Changing a minibinder against a cyanobacterial transposase domain protein

The starting design is a helical minibinder of 66 residues that rests its second and third helices against an IS891/IS1136/IS1341 transposase domain-containing protein from Cyanophyceae. Nothing here is measured in a lab: structures and outcomes alike are computed.

Target: MLVVEAKLKNGTPEQYHQLDEAIKTSQFVRNSCVRYWRSNQGTTRNDLQKLCAVLADNKETPWVNKLNSQARQSAADRAWQSINRFYQNCHAKIPVKKGFPRFKKHSRSVEYKLTGYQLSDHRRKIKFTDGFKAGEFDLWCSQKTLVYYSEQQIKRVRVVRRADGYYCQFLIDVERQEYHEPTGQITGIDLGLKEFYTDAQGNTVENPRYLRK

Starting binder: SERERKKRILTKAMDKLIKELESGKPVDDDEVNVILKTLYREVYAVGDKDLKKKFWKAIDAAGKRD

Modelled complex:
């Protein structure tokens, strides 16, 4: 994965406030997933993904529905990363003092996948289209760098709050080339990446991870 | 048996930890974290259903302090 970063420009104070609301909502979803895991033995990653829909439909937290559905899923995956790290640390040869999944109190980012935003004006503008209605911002950076990559290569857009403003980080899958054309290239038998994670029962399992073929 | 001795030791350790976590007294978070990871490994190596259930009570008790 390659990261291309651009600064958001020319938003109104209200637009930036809505990005903050999205960040806070992402934090809430993540923390709700951690809380669920703590209280429910055997919680799986899929259980946390299903919890996103439950939270979005909960009348006591109606603002959760404003966050793009795939961005809610990204928040649940952040929680799962913390949980999976805890399981991995349980099997570490050297004692690890930290890594118990805890609530995040000062989250500074929200991550969109393929939906919830639109790029326009030759990648010079981004519009956030979920229920927060943060709207359109100008992107300031080397737009030549971002234009170099296709929409299919742009896998995620992370909005990051910093002291000097807001930024978009574009996560680009550089391995997603035109390898699916009938060329007979190196797309045959690949070594494959073996990923191991420990489930809630303590079993280590092999997981075929996509390399975004 | 070794298995029953280990179950008894783990049960006592987890009961003590849960009681301390639920007491509201200050605890060293790093120490609790190391203990929980050690308990996870030991409990799941034994594989006893009741040990696993008690371990999860310890996870819940630790989380409720957050």
């Amino acid at each position: 994965m390659l990261v291309v970063e651009a600064k958001l420009k020319n938003g109104t104070p209200e637009q930036y406030h809505q990005l903050d609301e999205a960040i806070k909502t992402s934090q809430f979803v993540r923390n709700s997933c951690v809380r669920y895991w703590r209280s429910n033995q055997g919680t799986t990653r899929n259980d946390l993904q299903k919890l996103c829909a439950v939270l979005a439909d909960n009348k006591e937290t109606p603002w959760v529905n404003k966050l793009n559905s795939q961005a809610r899923q990204s928040a649940a995956d952040r929680a799962w990363q913390s949980i999976n790290r805890f399981y991995q640390n349980c099997h570490a040869k050297i004692p690890v003092k930290k890594g118990f999944p805890r609530f995040k109190k000062h989250s500074r980012s929200v991550e969109y996948k393929l939906t919830g935003y639109q790029l326009s004006d030759h990648r010079r503008k981004i519009k956030f289209t979920d229920g927060f209605k943060a709207g359109e911002f100008d992107l300031w950076c080397s737009q030549k760098t971002l234009v170099y990559y296709s929409e299919q290569q742009i896998k995620r857009v992370r909005v990051v709050r910093r002291a000097d403003g807001y930024y978009c980080q574009f996560l680009i899958d550089v391995e997603r080339q035109e390898y699916h054309e009938p060329t007979g290239q190196i797309t045959g038998i690949d070594l494959g990446l073996k990923e191991f994670y420990t489930d809630a029962q303590g079993n280590t399992v092999e997981n075929p991870r996509y390399l975004r073929k | 048996s070794e298995r029953e001795r280990k179950k008894r030791i783990l049960t006592k350790a987890m009961d003590k930890l849960i009681k301390e976590l639920e007491s509201g007294k200050p605890v060293d978070d790093d120490e609790v974290n190391v203990i929980l990871k050690t308990l996870y490994r030991e409990v799941y190596a034994v594989g006893d259903k009741d040990l696993k259930k008690k371990f999860w009570k310890a996870i819940d008790a630790a989380g409720k302090r957050d």

On helix 2, the binder's K37 and Y40 lie against the target helix carrying F86, Y87 and C90, while its D29 and D30 form salt bridges with R102 and K98 in a target loop. On helix 3, the binder's W56 and I59 meet the target's W37 and R38, and its final residue, D66, pairs with that same arginine. Each mutant is compared with the baseline, the best design so far.

The first mutant combines D29Y, Y40E and K52L, and its predicted recognition of the target is far poorer than the starting design's. D29 had paired with the target's R102, Y40 had covered its Y87 and C90, and K52 had only grazed its Q41. The mutant has no reliable placement. Losing a salt bridge and putting charge on a nonpolar patch could both hurt, but their effects cannot be separated here.

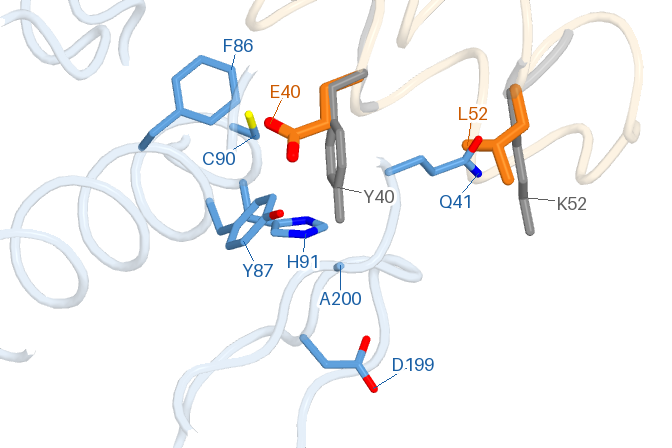
Y40E and K52L laid onto the earlier pose near the target's Q41, Y87 and C90, with old side chains gray, new ones orange and target residues blue. Dashes in these pictures mark polar contacts in a single prediction; the text follows the consensus of the predictions, so the two can differ.

K49E, on helix 3, is predicted to enhance affinity. The lysine had no consistent contact with the target; the glutamate just brushes the target's Q41, and the pose shifts. So light a touch hardly explains the gain, though negative charge may suit a site rich in lysine and arginine. K49E joins the baseline.

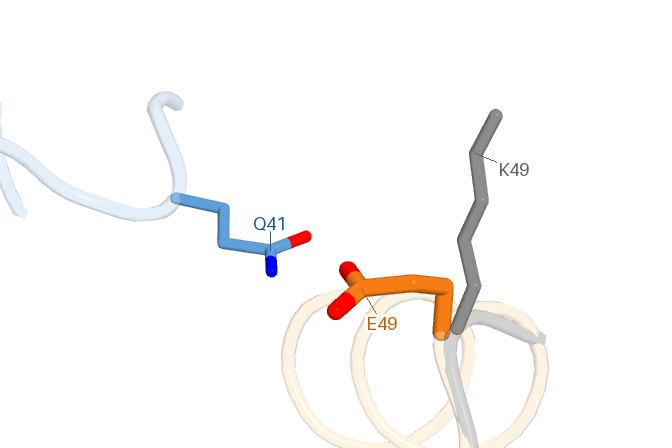
K49E beside the target's Q41, with the old binder laid onto the new pose.

Carrying W56L, the binder is expected to attach far less firmly. The tryptophan lay against the target's W37, N40, Q41 and Y87 and hydrogen-bonded to the backbone of its W37 and R38. With leucine, no dependable pose emerges. Leucine is still hydrophobic, so what is missing is probably the broad ring system, perhaps along with its hydrogen-bond donor.

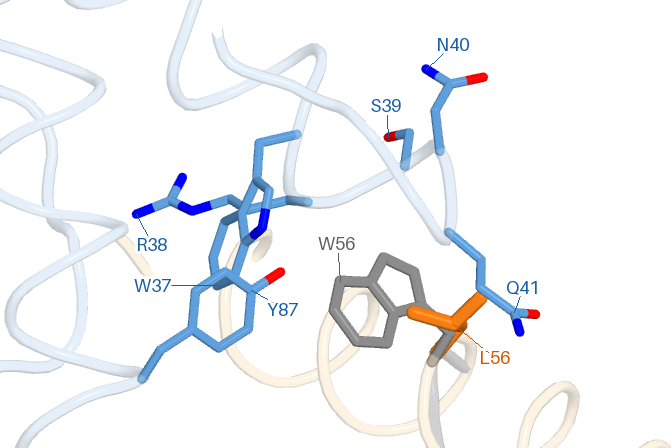
W56L laid onto the earlier pose, near the target's W37, R38, Q41 and Y87.

On this prediction, K37Q would make binding stronger. The lysine touched the target's F86, N89 and C90 and hydrogen-bonded to the backbone of its V96 and K98. In a shifted pose, glutamine keeps only the N89, C90 and V96 interactions. The contacts alone do not explain the gain, but a neutral amide may be easier to bury beside a lysine-rich loop. K37Q is carried forward.

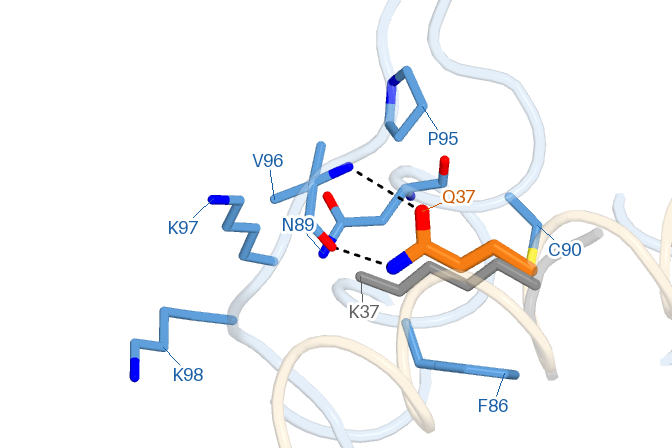
K37Q among the target's F86, N89, C90, V96 and K98.

The Y40F mutant matches the baseline in computed affinity. Phenylalanine covers the target's Y87 and C90 just as tyrosine does, suggesting that the hydroxyl adds little. The baseline keeps tyrosine.

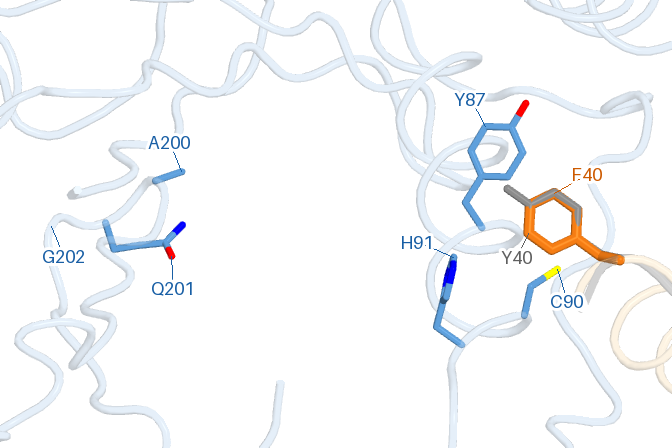
Y40F beside the target's Y87, C90 and H91.

Y40P is predicted to be a much worse binder. Proline leaves the target's Y87 and scarcely reaches its C90. The pose moves, costing the binder's D29 its salt bridge to the target's R102, and the binder's N33 its contacts with K98 and F100 in the target loop. Proline lacks both an aromatic ring and a backbone NH, so it probably disturbs helix 2 as well as uncovering the patch.

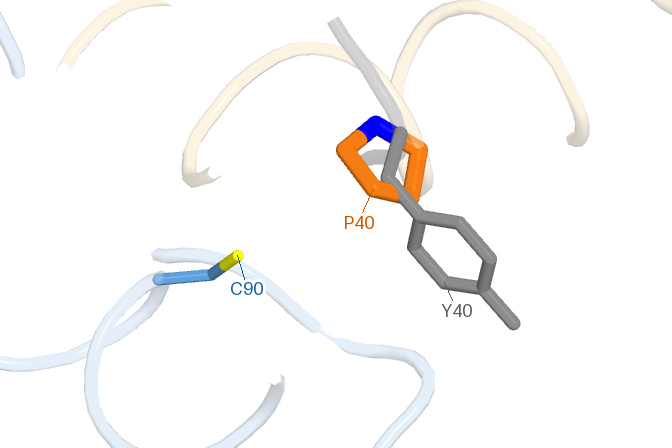
Y40P near the target's C90, with the old binder laid onto the new pose.

With D66E, modelled recognition is about equal to the baseline's. Glutamate keeps the salt bridge to the target's R38 and the hydrogen bond to its F103 backbone. It still touches the target's R102, but gives up a salt bridge there and the packing against F103. The binder's tail seems to accommodate either acid, and D66 stays.

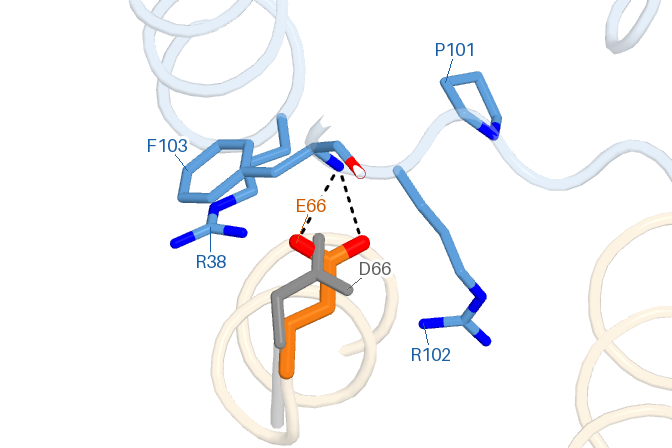
D66E near the target's R38, R102 and F103.

Together, L36V, R41K and I59F are predicted to reduce affinity sharply. Valine adds the target's F86 to leucine's F100 contact, while lysine loses arginine's hydrogen bond to the target's C90 backbone. Phenylalanine keeps isoleucine's partners on the target, W37, R38, F86 and F100, and adds P101. The pose shifts, and the binder's D60 loses its bond to the target's S39. The larger ring may crowd its site, but no single change can be blamed.

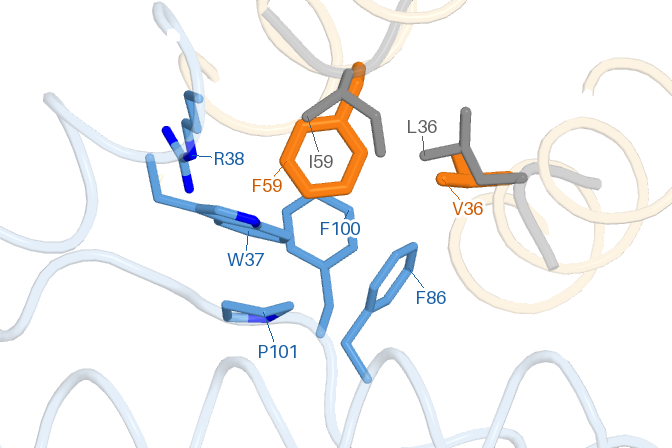
I59F and L36V among the target's W37, R38, F86, F100 and P101.

With N33W, I59Q and D60Y, the binder is expected to hold far less firmly. N33 had hydrogen-bonded to the target's backbone at K97 and K98, I59 had sat among target aromatics, and D60 had bonded to the target's S39. No trustworthy arrangement remains. Bulk against the loop and a polar group in a hydrophobic site are both plausible causes.

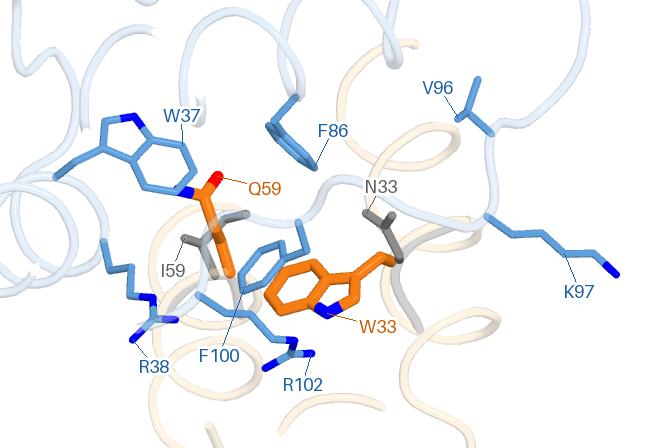
N33W and I59Q laid onto the earlier pose, near the target's W37, F86, K97 and F100.

Y40L would, by prediction, weaken binding. Leucine still touches the target's Y87 and C90, but the pose shifts: the binder's N33 gains contacts along the target loop while its V34 leaves the target's K97. Since phenylalanine is tolerated here and leucine and proline fare worse, a flat aromatic face appears to fit best.

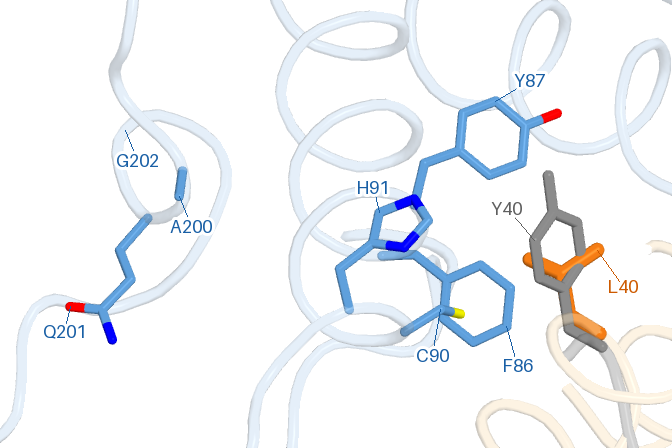
Y40L beside the target's F86, Y87, C90 and H91.

For D60S, computed affinity is level with the baseline. Serine drops the hydrogen bond to the target's S39 and only skims its R38, while the binder's W56 picks up the target's N40. The S39 bond appears dispensable, and the baseline is unchanged.

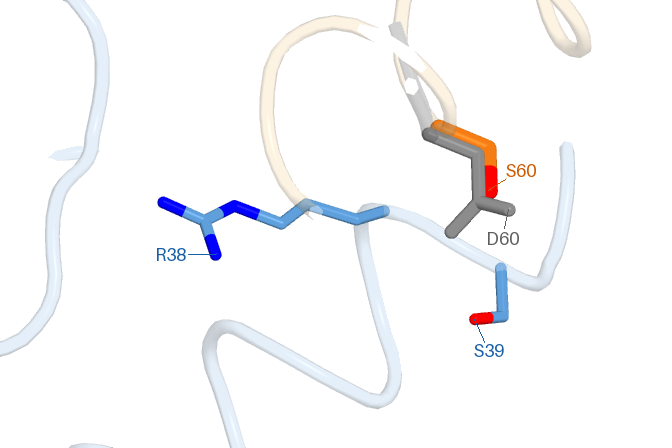
D60S near the target's R38 and S39.

The mutant with N33I, L36I and W56Q is predicted to bind much worse. I33 touches the target's K97 and F100 without asparagine's backbone bonds, and I36 trades the target's F100 for F86. Q56 hydrogen-bonds to the target's W37 and R38 backbone but loses tryptophan's packing against W37. The binder's D29 and D30 lose their salt bridges, although its D60 gains one with the target's R38. The result fits a need for tryptophan at 56, without isolating it.

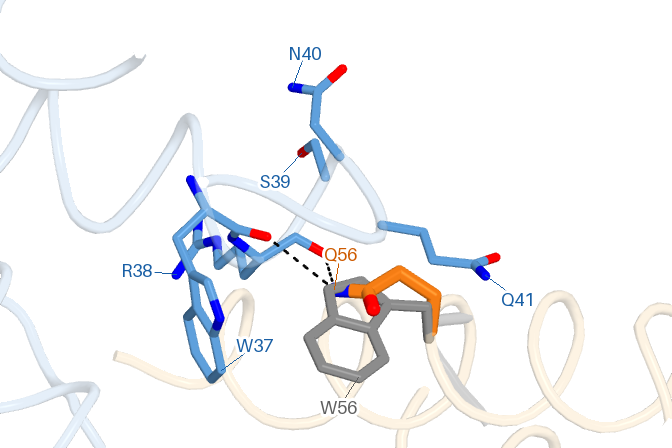
W56Q near the target's W37, R38, N40 and Q41, with the old binder laid onto the new pose.

With D30G, D60E and A62Y, predicted recognition improves. Glycine gives up the salt bridge to the target's K98. The longer glutamate keeps the bond to the target's S39 and now also rests against it. Tyrosine retains alanine's contact with the target's F100 and adds a hydrogen bond to its R102. The binder's N33 also moves its backbone bonding from the target's K97 and K98 to F100. The added reach from helix 3 may help, but the credit belongs to the set, and all three enter the baseline.

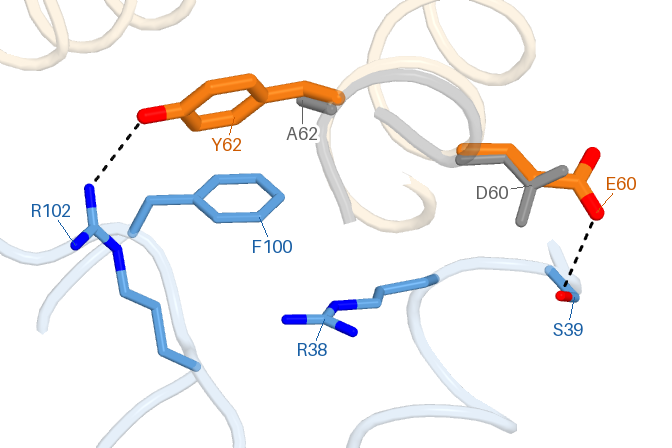
D60E and A62Y with the target's R38, S39, F100 and R102.

G30A, V34I and R41M together come out affinity-neutral in the prediction. Alanine meets the target's K97 more fully than glycine, and isoleucine keeps valine's contacts with the target's P95 and K97. Methionine loses the bond to the target's C90 backbone but lies against C90 and H91. The pose shifts, and packing may offset the lost bond. The baseline stands.

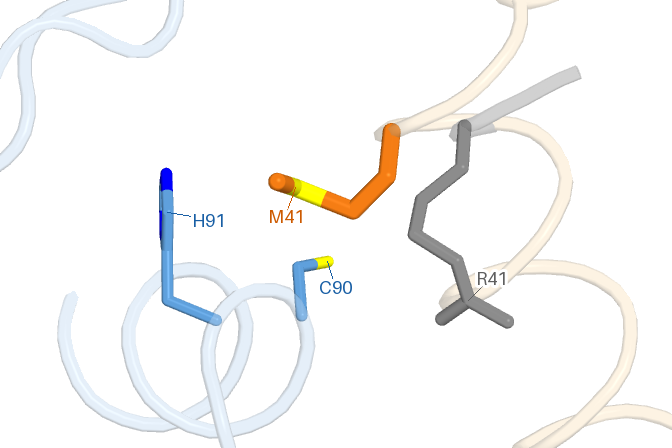
R41M beside the target's C90 and H91.

Carrying R41A, E49I and E60R, the binder is expected to attach about as firmly as the baseline. Alanine hardly reaches the target's C90, isoleucine has no lasting contact, and arginine touches the target's S39 without a hydrogen bond. Meanwhile the binder's Q37 gains a bond to the target's K98 backbone, and its Y40 reaches the target's H91. These positions seem forgiving, at least in combination, which cautions against a simple charge explanation for K49E. None of these changes is kept.

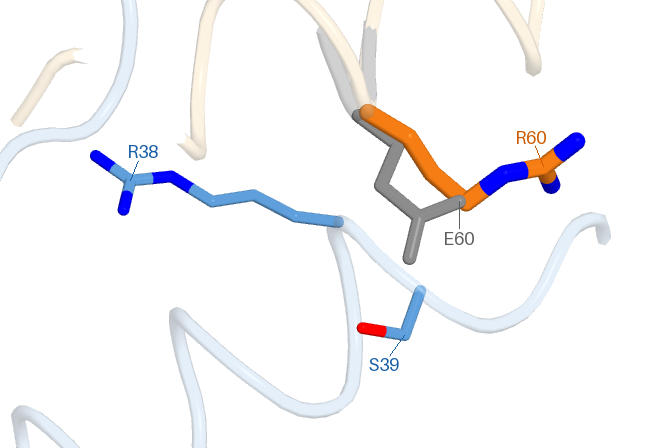
E60R near the target's R38 and S39.

The best design overall carries D30G, K37Q, K49E, D60E and A62Y. It is predicted to bind far better than the start, with a confidently modelled interface.

Final binder: SERERKKRILTKAMDKLIKELESGKPVDDGEVNVILQTLYREVYAVGDEDLKKKFWKAIEAYGKRD

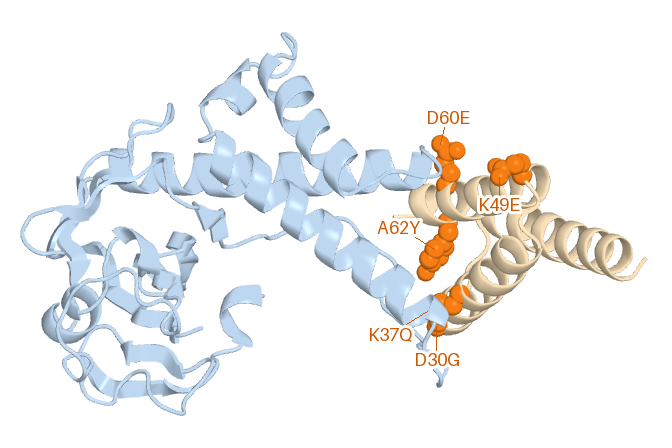
The final complex, with the target pale blue, the binder pale orange and side chains that differ from the start as orange spheres.

The predictions favor a binder with two aromatic anchors: tryptophan at 56 against the target's W37 and Q41, and tyrosine or phenylalanine at 40 over its Y87 and C90. They prefer glutamine to lysine at binder position 37, beside the target's V96 backbone, and glutamate to lysine at 49. Either acid serves at 66, facing the target's R38. G30, E60 and Y62 are favored as a set, while binder positions 41 and 60 tolerate variety.

The binder's L36 and I59 cover the target's F86 and F100, its N33 bonds to the loop backbone, and its D29 pairs with the target's R102. These are sensible to keep, although they were replaced only within poorly faring combinations. The clearest things to avoid are leucine at 56, and leucine or especially proline at 40.